# Side-chain substitutions in an antibody Fv designed against TsaE

The surface covered by this antibody was largely helical, with hydrophobic and aromatic side chains set among acidic ones and a short loop at one edge. It belonged to TsaE, a tRNA threonylcarbamoyladenosine biosynthesis protein from Campylobacterota. All structures and effects on binding described here came from a computer model, and none was measured.

Target sequence: MKIVADAQGLGSVIEKILERFPKEGIILLQGDLASGKTTLVKAFVKALGIEEGATSPTFMVQQCYGDRVCHYDIYNEGTKKFVESGLLEELERPGYHFIEWADEDLKEILEHYGFDYLTIEIVPKEGKREYRLHYEA

Starting Fv: VH: EVQLVQSGAEVKKPGASVKVSCKASGYNFKKFLMHWVRQAPGQGLEWIGGIILIIDSQIYRRKFQGRVTMTADTSTSTVYMELSSLRSEDTAVYYCARLKRTILDYWGQGTLVTVSS VL: DVQVTQSPSSLSASVGDRVTITCRSSQSIRRREGINALSWYLHKPGKAPQLLIYEASNRFSGVPDRFSGSGSGTDFTLTISSLQPEDFATYYCMQNRFGSSTFGQGTKVEIK

The two are predicted to dock like this:
Amino acid sequence: MKIVADAQGLGSVIEKILERFPKEGIILLQGDLASGKTTLVKAFVKALGIEEGATSPTFMVQQCYGDRVCHYDIYNEGTKKFVESGLLEELERPGYHFIEWADEDLKEILEHYGFDYLTIEIVPKEGKREYRLHYEA
Amino acid sequence: EVQLVQSGAEVKKPGASVKVSCKASGYNFKKFLMHWVRQAPGQGLEWIGGIILIIDSQIYRRKFQGRVTMTADTSTSTVYMELSSLRSEDTAVYYCARLKRTILDYWGQGTLVTVSS
Amino acid sequence: DVQVTQSPSSLSASVGDRVTITCRSSQSIRRREGINALSWYLHKPGKAPQLLIYEASNRFSGVPDRFSGSGSGTDFTLTISSLQPEDFATYYCMQNRFGSSTFGQGTKVEIK
Repeated sequence: MKIVADAQGLGSVIEKILERFPKEGIILLQGDLASGKTTLVKAFVKALGIEEGATSPTFMVQQCYGDRVCHYDIYNEGTKKFVESGLLEELERPGYHFIEWADEDLKEILEHYGFDYLTIEIVPKEGKREYRLHYEA
Repeated sequence: EVQLVQSGAEVKKPGASVKVSCKASGYNFKKFLMHWVRQAPGQGLEWIGGIILIIDSQIYRRKFQGRVTMTADTSTSTVYMELSSLRSEDTAVYYCARLKRTILDYWGQGTLVTVSS
Repeated sequence: DVQVTQSPSSLSASVGDRVTITCRSSQSIRRREGINALSWYLHKPGKAPQLLIYEASNRFSGVPDRFSGSGSGTDFTLTISSLQPEDFATYYCMQNRFGSSTFGQGTKVEIK
């Protein structure tokens, strides 16, 4: 599925995330630097009415908004360190988990451990962004 | 078609180390995980740890941390488990098993390791 | 830190009997989308363990229809509807929700 939106039009993308994952889920964000991955996470947090600021209780790559949304940026540390830090267990915690810079190795690992996820690829499109939602087959 | 073939039985003295091999065939070796499970006499199955081959990363049960090392040789599609500082309670049959999703779908034949003085 | 406990630890039964084994997890092992990360294995002395049931209720390829699994969250059951001579073995449940595997202590099914 493809959705073209600017920063103010993210409601339709958020609606599709909630349609796939009404209560909790794992969302993998792919796209180049400045593609809008972090902007989408912040818009999602706002749409849920979450007013708590980000906290990072144990893991440097993890930032959580209350107990409802956690955001992970693995650009510098990669999949190997994500796994070795014990963050797979963190993905079992209730709520939404957004992982920026998830690669194909992380996808294979998630599948081998039985995690379901939604991938959103973000690409530029004529002054806006195209959100490509990849659902399970 | 999928086969996991383990090395033969070992007899060791307390304080020694043992290295058990598990040769895989019939599938894409690097795309799956390999776990190690043991059964001591009169006991149930006990998970030891696993190796995530695609990223060459290991997860060990805390009980075995510091005594176990899991490695792989992709050129021979073989996984190794080395257990050091052996004690009599380490006497067990040791299994390798392939993890797919949440299940251990194919198992090696087992390797008896006996630790006695 | 998820513990799984089986009941009973052993039982005696005859060919043709219906056998029920339970597995209880200390925490919910229900994953997102309703998937239960619980599997059942059969183990005979001198042989490798054999997978029977995955995701609590799905029969693995080649497993006879007399084996069935049920349950969700924390409480799970393996049922053998009509015990056959080859079914005398030790049965284990295993959880794998948190990236590590935890086996129950086993249930030995013996001939009466």

Residues are numbered sequentially along each chain, without an antibody numbering scheme. In the starting model, the heavy chain lay across target K80, V83 and E84 and the helix running from D105 to Y113. The light chain met target E89, E92 and the loop around G114. Each variant was built on the best design so far, called the current lead, and compared with it.

## Heavy-chain D56P

Heavy-chain D56, in CDR-H2, formed a backbone hydrogen bond with target K80. With proline in its place, the variant was predicted to bind worse, and the starting design remained the current lead. The model could not place this variant reliably. Proline restricts the backbone and lacks an amide hydrogen, so it may have disturbed the loop shape that met K80.

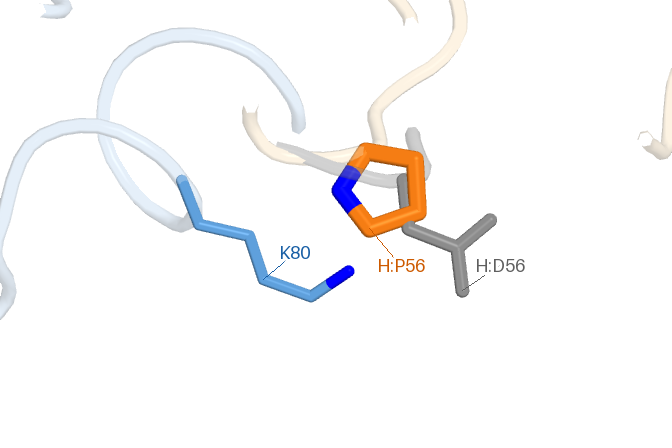
Heavy-chain D56P near target K80, with the old side chain in gray, the new one in orange and target residues in blue. Dashes in these pictures mark polar contacts in a single prediction; a bond that most other predictions lack is treated as absent in the text.

## Light-chain G99F

Light-chain G99, in CDR-L3, only grazed target Y113. The phenylalanine variant came out ahead in the prediction and became the current lead. The new ring rested against target L88, E89 and Y113. It probably covered nonpolar surface that glycine, having no side chain, had left open.

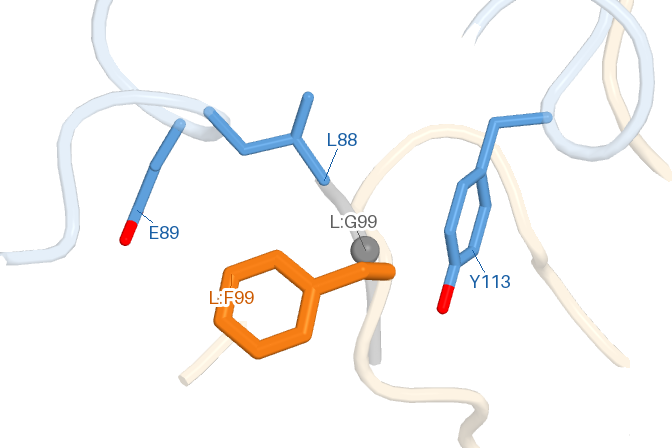
Light-chain G99F with target L88, E89 and Y113.

## Heavy-chain S57A

Heavy-chain S57, in CDR-H2, hydrogen-bonded to target E84. Substituting alanine gave a variant predicted to bind worse, which was set aside. Alanine still touched E84 but had no hydroxyl to offer it. Although the light chain gained contacts, heavy-chain I52 and I54 lost theirs with target I109 and D105, respectively, and heavy-chain I55 lost its backbone bond to K80. The cost may therefore have reflected a wider loosening of CDR-H2 in this design.

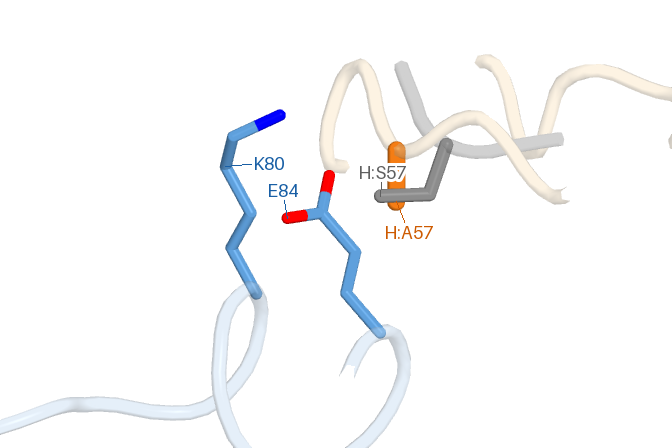
Heavy-chain S57A with target K80 and E84.

## Light-chain R32S

In the current lead, light-chain R32 of CDR-L1 made only glancing contact with target D116. The serine variant fell behind in the prediction and was dropped. Serine lay against target E24, while the hydrogen bond between heavy-chain S57 and target E84 disappeared. That loss on the other chain suggested a shift in how the Fv sat.

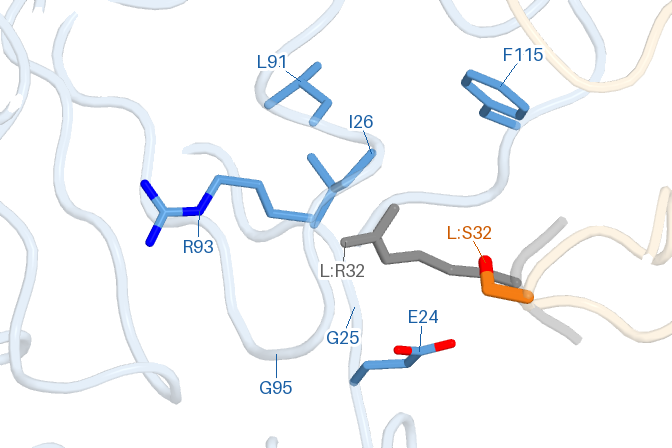
Light-chain R32S with target residues including E24, G25, L91 and F115.

## Light-chain R32E/E33D

This variant reversed the charge of light-chain R32 and shortened its neighbor E33, which formed a salt bridge with target R20 and lay near the like-charged D116. It was predicted to bind far worse and was not kept. No dependable bound structure emerged. Making the loop more negative beside an acidic surface plausibly caused repulsion, but the effects of the two substitutions could not be separated.

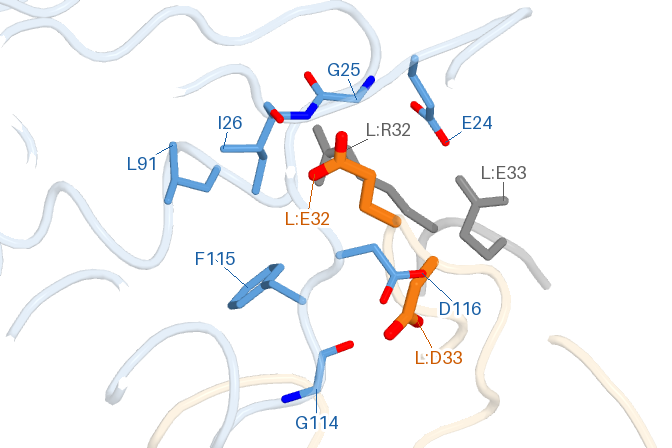
Light-chain R32E/E33D laid onto the earlier design's pose, with target residues including E24, F115 and D116.

## Heavy-chain I54T

Heavy-chain I54, in CDR-H2, lay against target D105 and E108. Threonine put the variant behind in the prediction, so isoleucine stayed. The smaller residue touched D105 but no longer E108. Reduced packing along the helix probably outweighed the gains elsewhere, which included a salt bridge from light-chain R31 to target E92.

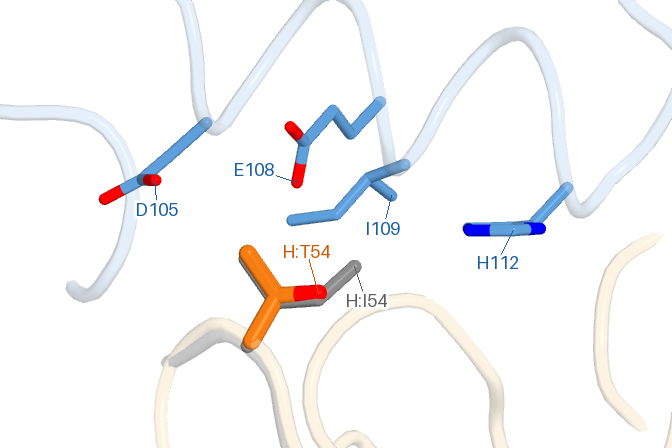
Heavy-chain I54T with target D105, E108, I109 and H112.

## Light-chain R31V

Light-chain R31, in CDR-L1, rested on target G114 in the current lead. With valine there, predicted binding was about the same, and the lead was unchanged. Valine kept the G114 contact, heavy-chain T102 reached target Y113, and light-chain F98 gained a backbone hydrogen bond to target E92. Arginine's length and charge thus appeared dispensable here.

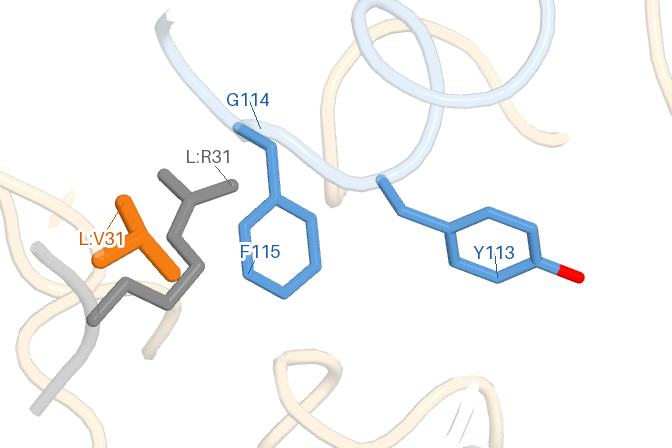
Light-chain R31V with target Y113, G114 and F115.

## Heavy-chain I55Q

Heavy-chain I55, in CDR-H2, sat among target T79, V83, D105 and I109 and made a backbone hydrogen bond to K80. The glutamine variant came out far behind in the prediction and was discarded. Its position on the target was too uncertain for contacts to be read. A polar amide was probably ill suited to V83 and I109, whose side chains could not replace the hydrogen bonds it would make with water.

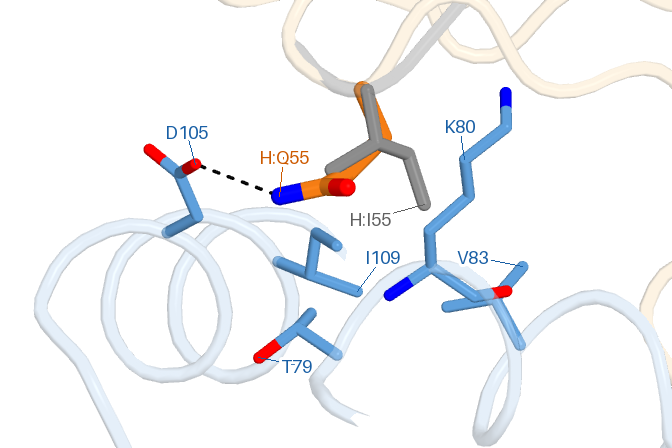
Heavy-chain I55Q with target T79, K80, V83, D105 and I109.

## Heavy-chain I54N

Asparagine replaced heavy-chain I54, the residue lying on target D105 and E108. The variant was predicted to bind worse and was not carried forward. Asparagine did form hydrogen bonds, to E108 and to the backbone of D105. Taken with the threonine result, this suggested that nonpolar packing was worth more here than polar bonds, which must compete with water.

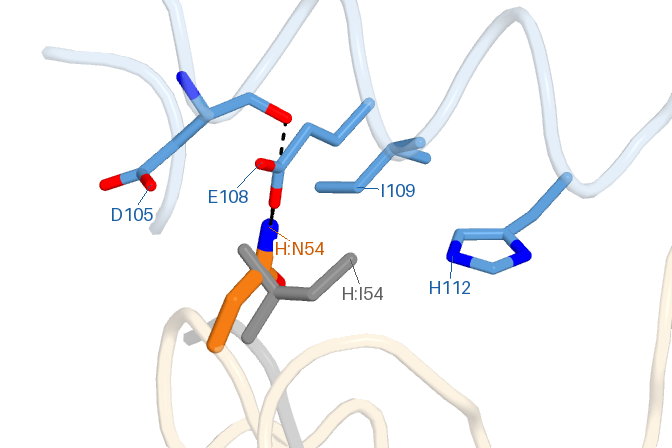
Heavy-chain I54N with target D105, E108, I109 and H112.

## Light-chain R31H

Light-chain R31, still resting on target G114, was changed to histidine. The prediction placed this variant about level with the current lead, which was retained. Histidine hydrogen-bonded to the backbone of target Y113 and G114 and touched G114 and F115, while heavy-chain T102 met Y113. As with valine, added contacts brought no clear benefit, implying a tolerant position.

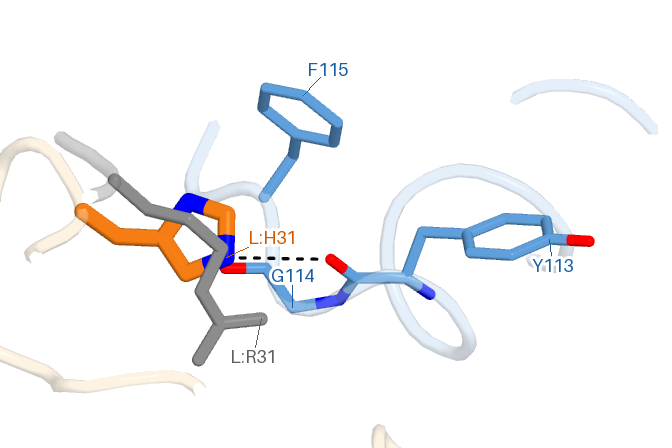
Light-chain R31H with target Y113, G114 and F115.

## Light-chain R32T

Threonine was substituted for light-chain R32, which brushed target D116. Predicted binding was worse, and arginine was kept. Threonine touched target F21, and heavy-chain K31 lost its packing against target E108. Every variant that removed this arginine had fallen behind, perhaps because its positive charge complemented the acidic target. Its sparse direct contact did not explain the preference.

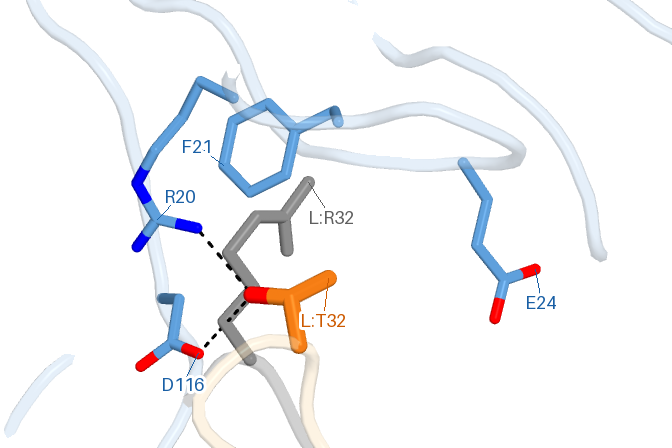
Light-chain R32T, with the old binder laid onto the new pose, near target R20, F21, E24 and D116.

## Heavy-chain I55V/light-chain R31V

Valine replaced both heavy-chain I55, which contacted target T79, K80, V83, D105 and I109, and light-chain R31, which touched G114. The variant was predicted to bind better, and both substitutions joined light-chain G99F in the current lead.

Heavy-chain V55 kept the backbone bond to K80 and now packed against that residue instead of V83, while light-chain V31 stayed on G114. Heavy-chain K100 gained contact with target H112, and heavy-chain K31 lost its packing on E108. Unlike glutamine, valine preserved the hydrophobic character of position 55, and it may have fitted more comfortably. R31V alone had made little difference, but I55V was never tested alone, so a joint effect remained possible.

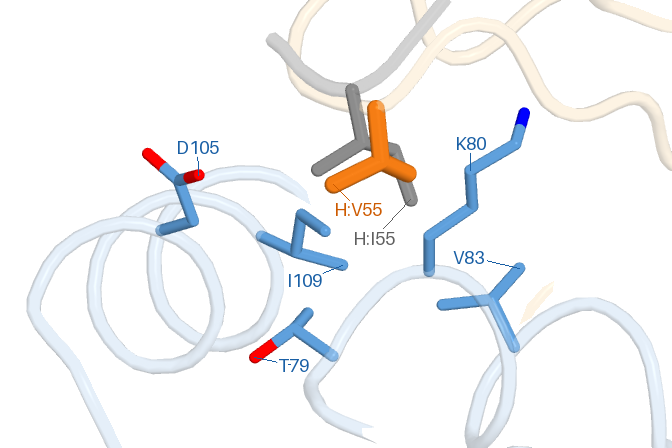
Heavy-chain I55V with target T79, K80, V83, D105 and I109.

## Heavy-chain S57A

Heavy-chain S57 still hydrogen-bonded to target E84 when alanine was tried in the new lead. This time the variant was predicted to bind about equally well, and serine stayed. Alanine settled against target V83, and heavy-chain K31 regained its packing on E108. These contacts may have offset the missing hydrogen bond, and the neighboring CDR-H2 losses seen earlier did not recur. The cost of a substitution evidently depended on the design around it.

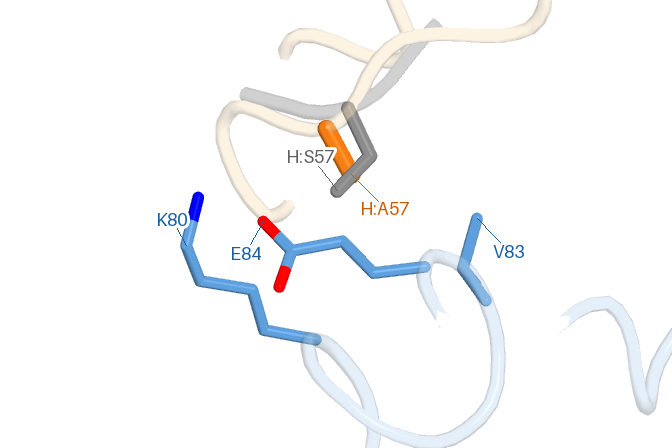
Heavy-chain S57A with target K80, V83 and E84.

## Heavy-chain S57R

The same heavy-chain serine, partner to target E84, was next changed to arginine. This variant came out far behind in the prediction and was rejected. Arginine lay against V83 and E84 without forming a salt bridge. Heavy-chain K31 regained its packing on target E108, but heavy-chain V55 lost contact with T79 and heavy-chain D56 lost its backbone bond to K80. The long side chain probably crowded a site where serine and alanine could fit.

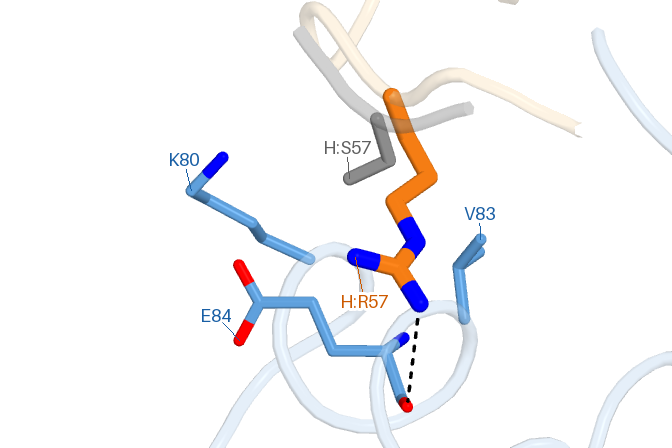
Heavy-chain S57R with target K80, V83 and E84.

## Light-chain I35K

Light-chain I35, in CDR-L1, had no consistent contact with the target. With lysine there, the variant was predicted to bind far better and became the current lead.

Lysine made no lasting contact either, so direct interactions did not explain the gain. Elsewhere, backbone-to-backbone hydrogen bonds appeared between light-chain R32 and target G114, and between light-chain F98 and target Y113. Light-chain R32 also reached target E111, while heavy-chain K100 left H112. Lysine may have favored a different arrangement of the light-chain loops, or added long-range attraction to the acidic surface.

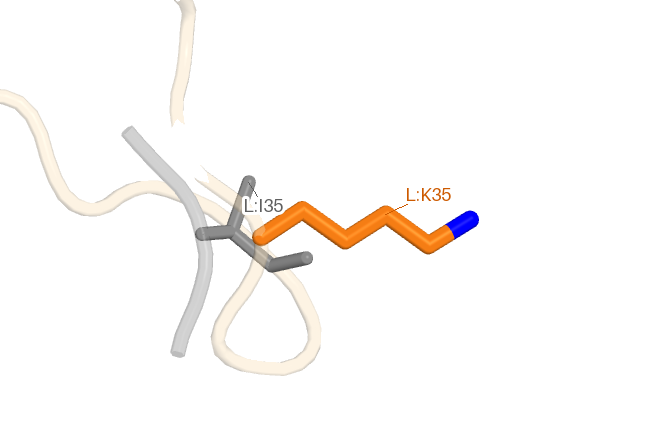
Light-chain I35K, with no target residue close enough to be drawn.

## Heavy-chain I52L/T102V

Heavy-chain I52, in CDR-H2, touched target I109 and Y113, and heavy-chain T102, in CDR-H3, shared a main-chain hydrogen bond with H112. Changing them to leucine and valine left the variant far behind in the prediction, and neither substitution was adopted.

Those contacts persisted, and valine also touched Y113. However, the light chain lost its newly formed backbone bonds to target G114 and Y113, along with the packing of its F98 on G114. Modest changes in the heavy chain may have shifted the light chain's seating, though neither substitution could be singled out.

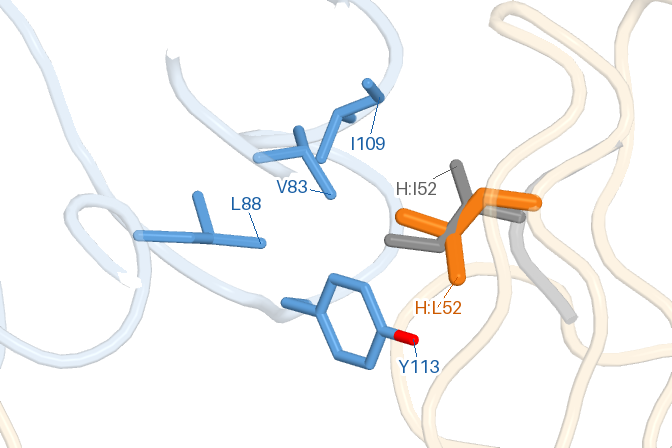
Heavy-chain I52L with target V83, L88, I109 and Y113.

## Heavy-chain L33S/R101T

Heavy-chain L33, in CDR-H1, lay against target H112 and Y113. Heavy-chain R101, in CDR-H3, formed a salt bridge with E111 and a backbone bond to H112. With serine and threonine in their respective places, the variant was predicted to bind far worse, and the current lead stood.

Serine hydrogen-bonded to Y113, while threonine touched that ring and bonded to the backbone of H112. The leucine packing and the salt bridge were gone, as was the bond from heavy-chain T102 to H112. These losses probably outweighed the new contacts, but each substitution's share was unresolved.

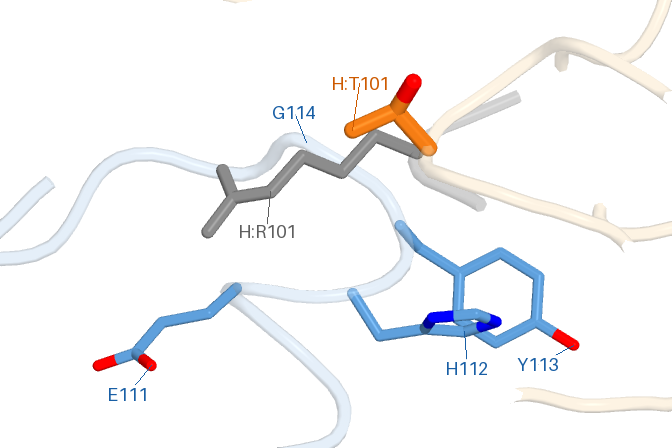
Heavy-chain R101T, with the old binder laid onto the new pose, near target E111, H112, Y113 and G114.

## The final design and the preferences of TsaE

The best design combined heavy-chain I55V with light-chain R31V/I35K/G99F and was predicted to bind far better than the starting Fv.

Final Fv: VH: EVQLVQSGAEVKKPGASVKVSCKASGYNFKKFLMHWVRQAPGQGLEWIGGIILIVDSQIYRRKFQGRVTMTADTSTSTVYMELSSLRSEDTAVYYCARLKRTILDYWGQGTLVTVSS VL: DVQVTQSPSSLSASVGDRVTITCRSSQSIRVREGKNALSWYLHKPGKAPQLLIYEASNRFSGVPDRFSGSGSGTDFTLTISSLQPEDFATYYCMQNRFFSSTFGQGTKVEIK

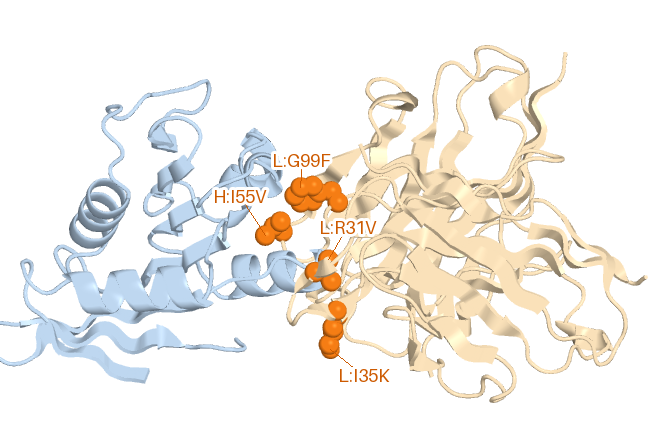
The final complex, with the target in pale blue, the binder in pale orange and side chains that differ from the start as orange spheres.

The predictions favored hydrophobic packing on the target helices. Heavy-chain I52, I54 and V55 gathered around target I109, heavy-chain L33 covered H112 and Y113, and light-chain F99 supplied an aromatic ring beside L88, Y113 and F115. Backbone hydrogen bonds joined CDR-H2 to target K80, CDR-H3 to H112, and the light chain to Y113 and G114.

They also favored basic residues at light-chain positions 32 and 35 and a small residue at heavy-chain 57, whereas light-chain 31 accepted arginine, valine or histidine. Heavy-chain K31 and R101 provided salt bridges to target E108 and E111. The changes to avoid, according to the predictions, were polar side chains at heavy-chain 54 and 55, proline at 56, arginine at 57, and the pairs heavy-chain I52L/T102V, heavy-chain L33S/R101T and light-chain R32E/E33D.